Nanobody design against a Chitinophagaceae sensor of an ECF-type sigma factor

The surface covered by the nanobody was largely helical and rich in charged side chains, with a few hydrophobic residues among them. It belongs to a Chitinophagaceae sensor of an ECF-type sigma factor, and the sequence used may be one domain of that protein. All structures and effects on binding described here were computed, not measured.

Target sequence: MTKKLLFISLFLLSVFFGTAQPGKVNKTEAIRIAFITRQLNLTPQESQKFWPVYNVYIDELKQVRKSHDEVDDEILFEETILQVRKKYRVEFKKILADDGRVNRTFTVERSFREMLRKELENRKKARQQANRYQ

Starting nanobody, 119 residues: EVQLQESGGGLVQAGGSLRLSCAASGRSFSNYDMGWFRQAPGKEREFVAEIESRGGSTYYADSVKGRFTISRDNAKNTVYLQMNSLKPEDTAVYYCAAADRYIGDTEYWGQGTQVTVSS

Predicted structure:
């Protein structure tokens, strides 16, 4: 972790949380892509193949969510989510070839939110220490 | 799409307690991770607490651990923040947030409720 790269990330994270309203996510998307790419240790060749597939996977999940908003069937929702994830597990395996990274692909969104939460805590502690020093 | 409405804010003396509620409208509440954030004037918005959609795992900012408790009632589509032993430093606008468990770039926010802790 370099302090300069962390400063840039913390600034972008602060803008996201401080200005984020429903439908405003452009700057956060870039941070999310960078985080996932690093979390999965994607090579440049893997990234070129992975991201188009991952984006379609995410779009399919969004459609499942949208359908559930229209039809209130919780079991159908969970079953459909699972089927999409199983379908794309096969697709991710073709690109990554590593079962560990394939499994991690299904947790990176949660890991990203955990990173954002941790970064906000670290920045609060740094501000509190700076205030005490004054 | 989810709409969030906070309530329960107000003025309270230091050492007192408040319970915030966040009512969610829309479907799939049980599939959102829910959280509370706060923002004091002139400061950045900061994390307070989060409760996961599955398993009920909770996370707290260090400054509120032991004093605040997040909980959820999926039957009522509501998340709660019980705030005990309140301090003047807890004064802020408190925001409810919802994040999709599966889709990390989907996030919804309430309009906030003011909490003021007087000494």
């Amino acid at each position: 972790m370099t302090k300069k790269l962390l400063f840039i990330s913390l600034f972008l994270l602060s803008v996201f949380f401080g200005t984020a309203q429903p439908g405003k996510v452009n700057k956060t998307e870039a941070i999310r892509i960078a985080f996932i790419t690093r979390q999965l240790n994607l090579t440049p060749q893997e990234s070129q193949k992975f991201w188009p597939v991952y984006n379609v996977y995410i779009d399919e999940l969004k459609q499942v969510r949208k359908s559930h908003d229209e039809v209130d069937d919780e079991i159908l929702f969970e079953e459909t989510i699972l089927q999409v994830r199983k379908k794309y597990r096969v697709e991710f395996k073709k690109i990554l070839a590593d079962d560990g990274r394939v499994n991690r692909t299904f947790t990176v969104e949660r890991s990203f939110r955990e990173m954002l939460r941790k970064e906000l805590e670290n920045r609060k502690k740094a501000r509190q220490q700076a205030n005490r020093y004054q | 799409e989810v709409q969030l409405q906070e309530s329960g804010g107000g003025l309270v003396q230091a050492g007192g307690s408040l319970r915030l509620s966040c009512a969610a409208s829309g479907r799939s509440f049980s599939n959102y991770d829910m959280g509370w954030f706060r923002q004091a004037p002139g400061k950045e918005r900061e994390f307070v607490a989060e409760i996961e959609s599955r398993g009920g795992s909770t996370y707290y900012a260090d400054s509120v651990k032991g004093r605040f408790t997040i909980s959820r009632d999926n039957a009522k589509n509501t998340v709660y923040l019980q705030m005990n032993s309140l301090k003047p430093e807890d004064t802020a606008v408190y925001y409810c947030a919802a994040a999709d468990r599966y889709i990390g770039d989907t996030e919804y926010w309430g309009q906030g409720t003011q909490v003021t802790v007087s000494s």

Numbering runs sequentially along each chain and follows no antibody scheme. In the starting model, CDR1 lay against the target from R65 to F77, CDR2 mainly faced target R110, R113 and R117, and CDR3 reached target L61, K62, R65 and their neighbors. Framework residues met the stretch from target R117 to K125. A script chose the substitutions, and each mutant was made from the running best.

The predicted effect of E52D, in CDR2, was about neutral for binding. The glutamate had formed a salt bridge with target R110 while sitting near the like-charged E114. The shorter aspartate made no consistent contact, and binder N31 lost its hydrogen bond to target E74. Shedding an attraction and a repulsion together may have evened out. E52 stayed.

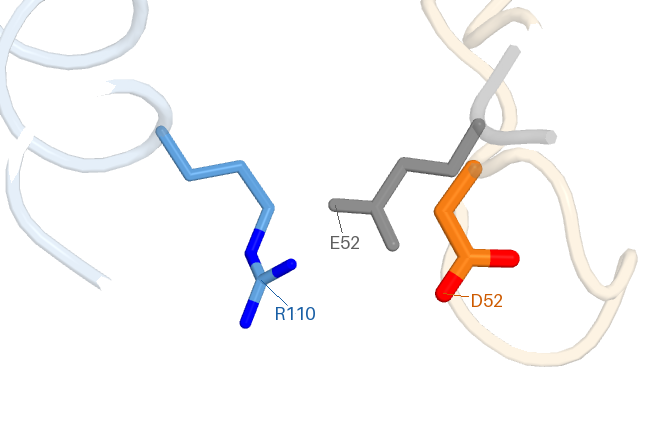
E52D beside target R110, with the old side chain in gray, the new one in orange and the target residue in blue. Dashes in these pictures mark polar contacts in a single prediction; a bond that most other predictions lack is treated as absent in the text.

In comparison to the running best, the binder carrying D100N in CDR3 showed a loss of predicted affinity. The aspartate had formed a salt bridge with target R65, and the mutant could not be placed reliably. Since asparagine is similar in size, the missing charge was the likely cause. D100 was kept.

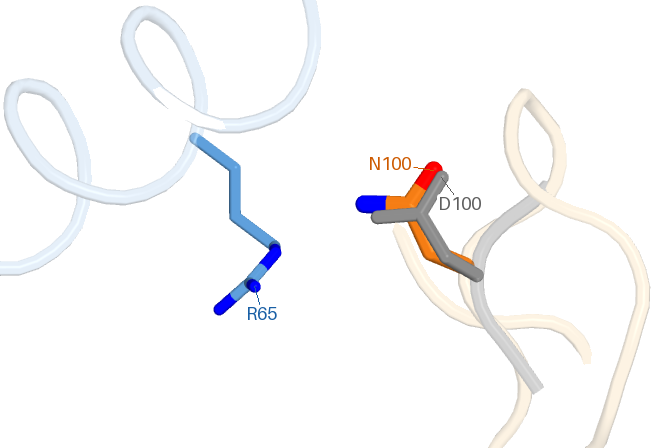
D100N shown with target R65.

With the running best as the baseline, E52K lowered predicted affinity and was dropped. Its binding geometry was uncertain. Because aspartate had given up the bridge to target R110 without penalty, the trouble may have been the positive charge introduced near that arginine.

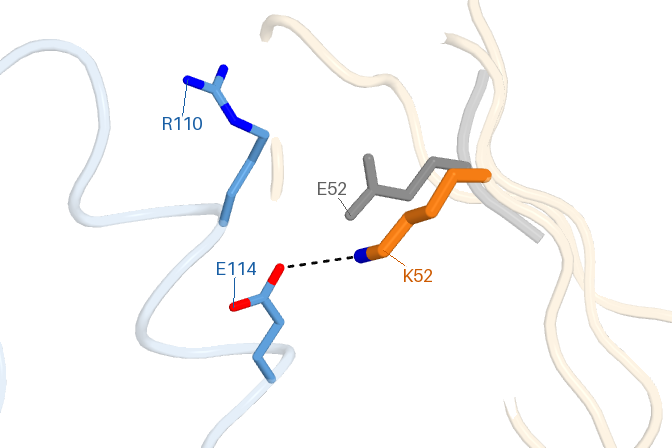
E52K shown with target R110 and E114.

For S30Y, in CDR1, modelled binding held about steady. Tyrosine preserved the serine's hydrogen bond to target E74 and also rested against that residue. The site apparently had room for a ring but little use for it, and S30 remained.

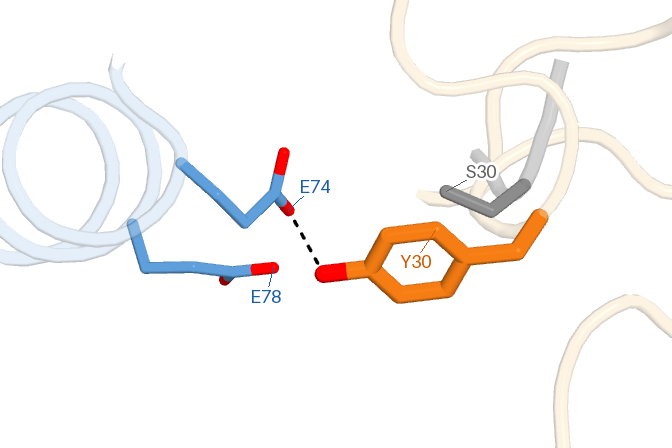
S30Y with target E74 and E78.

I'd call G104P a predicted winner for binding, and it became the running best. This CDR3 glycine had only grazed target E109, whereas proline packed against both I58 and E109. The nanobody shifted: its N31 took over from Y32 against target R65, adding a hydrogen bond, and its Y102 moved from target I81 to F77. Proline supplies nonpolar surface and restricts the backbone, and either property could have helped.

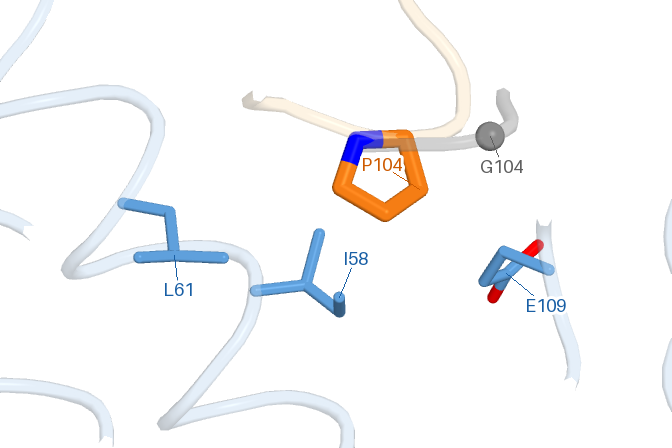
G104P with target I58, L61 and E109.

The computed effect of T106L, also in CDR3, was unfavorable for binding. Threonine had lightly touched target K62, while leucine leaned on R65. The binder moved, and its framework E46 lost both packing and a salt bridge with target K124. The new local contact may have cost a more useful distant one, and the mutant was set aside.

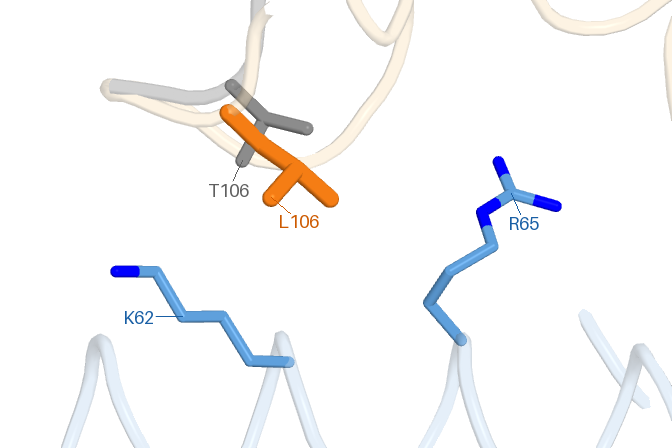
T106L with target K62 and R65.

Compared with the running best, the A99V mutant showed essentially no change in predicted affinity. Valine turned this CDR3 residue's marginal contact with target R113 into fuller packing, to no evident benefit. A99 stayed.

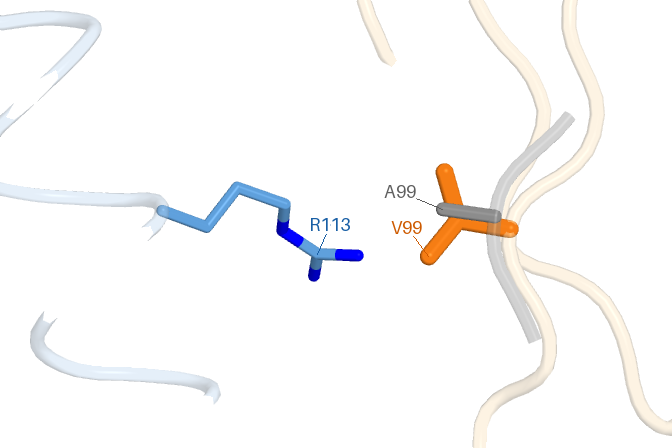
A99V beside target R113.

Against the running best, N31H in CDR1 raised predicted affinity and was carried forward with G104P. Histidine kept the asparagine's hydrogen bonds to target R65 and E74 and extended its packing from R65 to E74 and F77, although binder E46 stopped packing against target K124. A ring that can hydrogen-bond plausibly suits a site where charged and aromatic side chains meet.

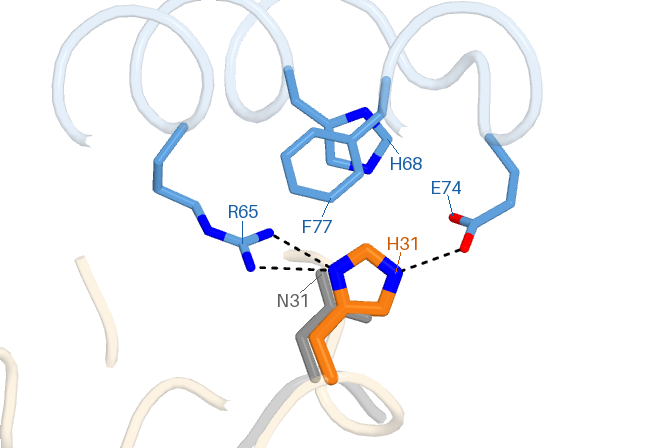
N31H with target R65, H68, E74 and F77.

When T106L was tried on this new background, modelled binding deteriorated again. A faint contact with target K62 gave way to a faint one with R65, and the binder shifted. Its D105 gained a salt bridge to target K62 and escaped the like charge of E29, but its D62 lost a backbone hydrogen bond to target E121 and a salt bridge to K125. Both leucine mutants thus disturbed distant framework contacts, a possible common cause. T106 was retained.

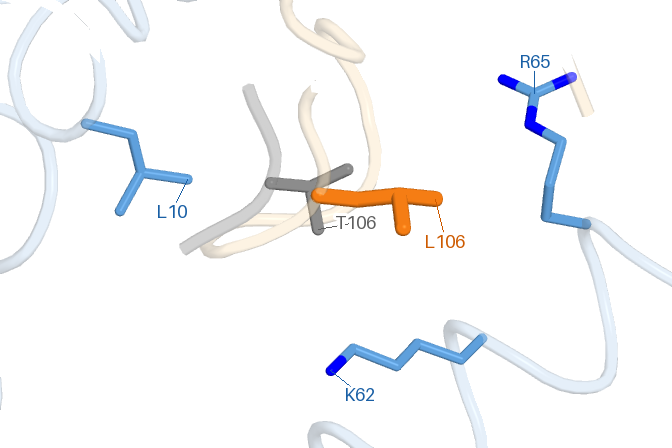
T106L with target L10, K62 and R65.

I'd count I103V, in CDR3, as a win for predicted binding, and it joined the running best. Isoleucine had packed against target L61, K62 and R65, and valine kept only L61 and K62. The binder resettled, and its D62 lost the backbone hydrogen bond to target E121. These losses do not explain the gain, though the smaller side chain may have fitted more easily.

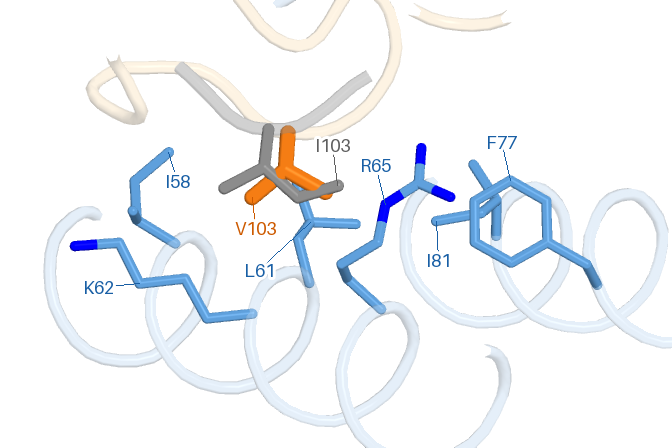
I103V among target I58, L61, K62, R65, F77 and I81.

R27H, in CDR1, came out about neutral for computed binding. Histidine still lay against target H68, D69 and D72, but the salt bridge to D72 disappeared and the hydrogen bond moved from the backbone of D69 to that of H68. Binder S28 gained a hydrogen bond to target R65, perhaps in compensation. R27 stayed.

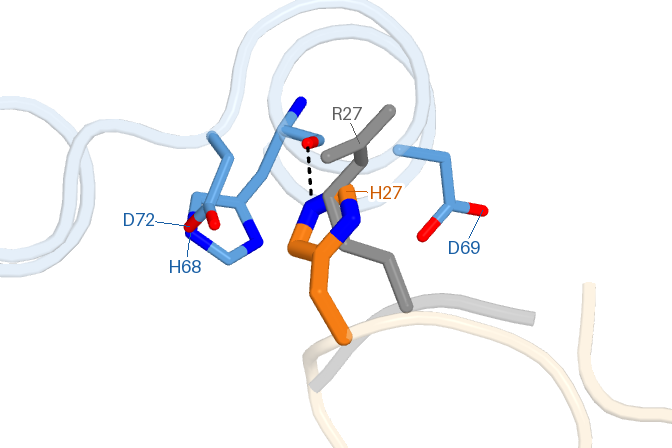
R27H with target H68, D69 and D72.

Relative to the running best, the binder carrying D100G showed a large loss of predicted affinity and was discarded. Glycine removed the side chain that had paired with target R65, and no dependable placement emerged. Extra loop flexibility may have compounded the loss of charge.

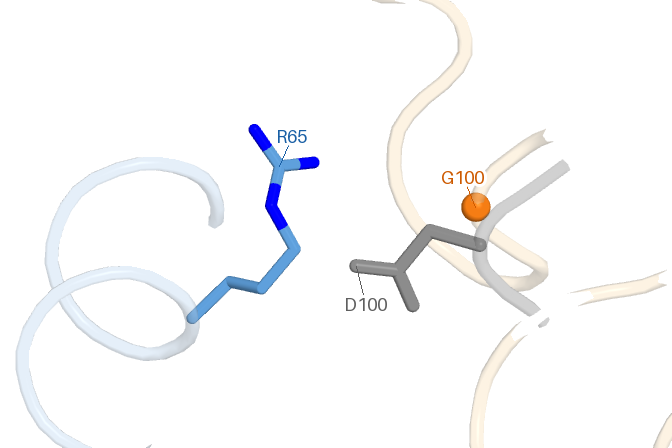
D100G beside target R65.

With the running best as the baseline, V103T sharply lowered predicted affinity and was not kept. Threonine touched target L61 and K62 as valine had, but with a hydroxyl in place of a methyl, which is probably costly against a leucine. In the shifted complex, binder R27 lost its packing with target H68 and its bridge to D72, and binder H31 lost its hydrogen bond to target R65. New contacts from binder H31 to target E78 and from binder Y32 to target R65 evidently fell short.

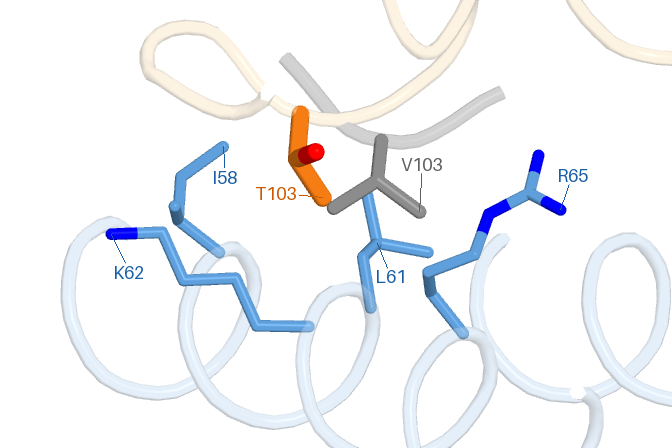
V103T with target I58, L61, K62 and R65.

With A99M, expected binding held roughly level. Methionine packed against target R113, which alanine had only brushed. As with valine, more nonpolar contact with this arginine brought no clear return, so alanine remained.

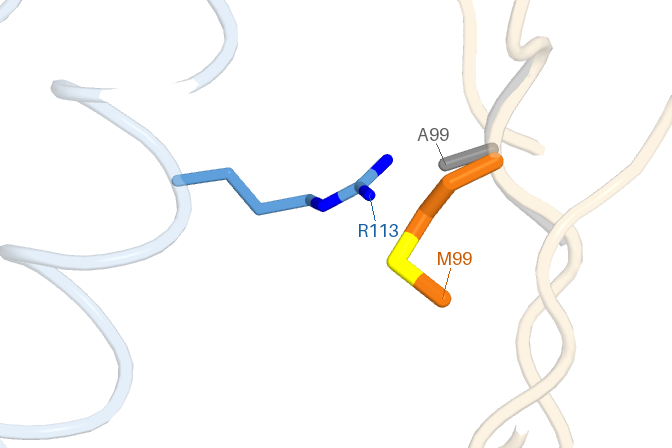
A99M beside target R113.

I'd call D100Y a loser for predicted binding, by a wide margin. Tyrosine could not reproduce the salt bridge to target R65, and the complex could not be modelled with confidence. Its bulk may have added to the harm, but the feature shared by all the replacements here was loss of the negative charge. D100 stayed.

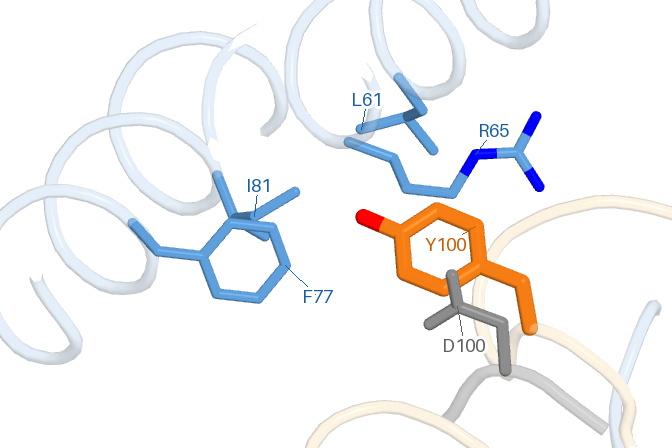
D100Y with target L61, R65, F77 and I81.

The modelled effect of H31V was strongly unfavorable, and histidine was kept. It had hydrogen-bonded to target R65 and E74 and packed against R65 and F77, whereas valine scarcely reached R65 and E74. As the binder moved, its S28 gained a hydrogen bond to target R65 and its R27 stopped packing against target H68. Valine probably lacked both the reach and the polar atoms for this site.

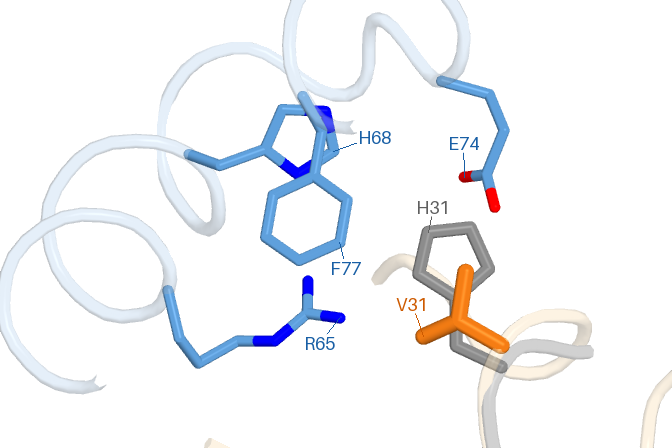
H31V with target R65, H68, E74 and F77.

In comparison to the running best, the CDR3 mutant Y102N showed a steep drop in predicted affinity and was rejected. Tyrosine had lain against target F77, E78 and I81, with a hydrogen bond to E78. In a shifted complex, asparagine retained F77 and I81 and made a backbone hydrogen bond with target R85, but lost E78. That loss and the removal of the aromatic ring could both have mattered.

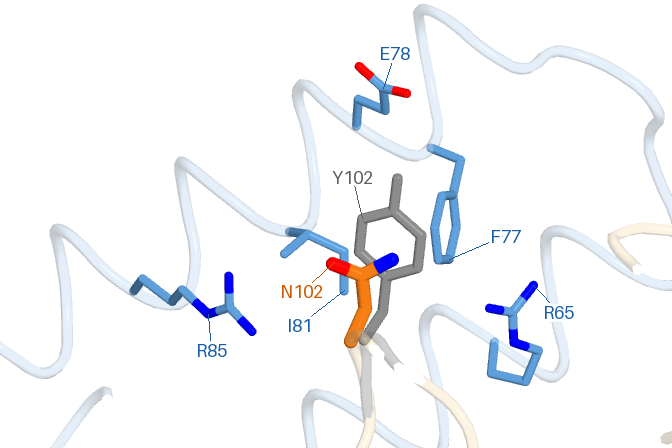
Y102N with target R65, F77, E78, I81 and R85.

The best design overall was N31H/I103V/G104P. Its predicted binding was far better than that of the starting nanobody, and its interface was modelled with moderate confidence.

Final sequence: EVQLQESGGGLVQAGGSLRLSCAASGRSFSHYDMGWFRQAPGKEREFVAEIESRGGSTYYADSVKGRFTISRDNAKNTVYLQMNSLKPEDTAVYYCAAADRYVPDTEYWGQGTQVTVSS

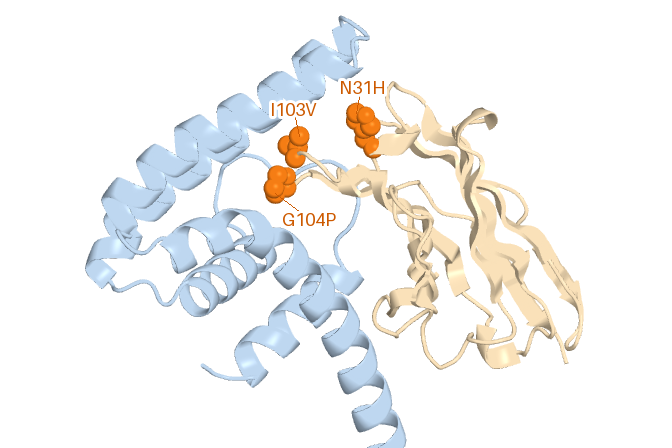
The whole final complex, with the target in pale blue, the binder in pale orange and the side chains of N31H/I103V/G104P as orange spheres.

Taken together, the predictions favored a binder whose CDR1 and CDR3 fit closely around target R65 and the hydrophobic residues nearby. In CDR3, that meant aspartate at 100 to pair with target R65, tyrosine at 102 to span target F77, E78 and I81, a compact nonpolar valine at 103 against target L61 and K62, and proline at 104 against target I58, L61 and E109. In CDR1, position 31 did best with histidine, which combined hydrogen bonds to target R65 and E74 with packing against F77. The binder's acidic E44, E46, E50 and D62 formed salt bridges along the basic stretch from target R113 to K125, although none was tested by substitution.

Binder positions 27, 30 and 99 tolerated the replacements tried without a predicted gain, as did 52 when it stayed acidic. The changes to avoid, on these predictions, were removing the charge at 100, putting lysine at 52 or leucine at 106, making 103 polar, and trading the rings at 31 and 102 for smaller side chains.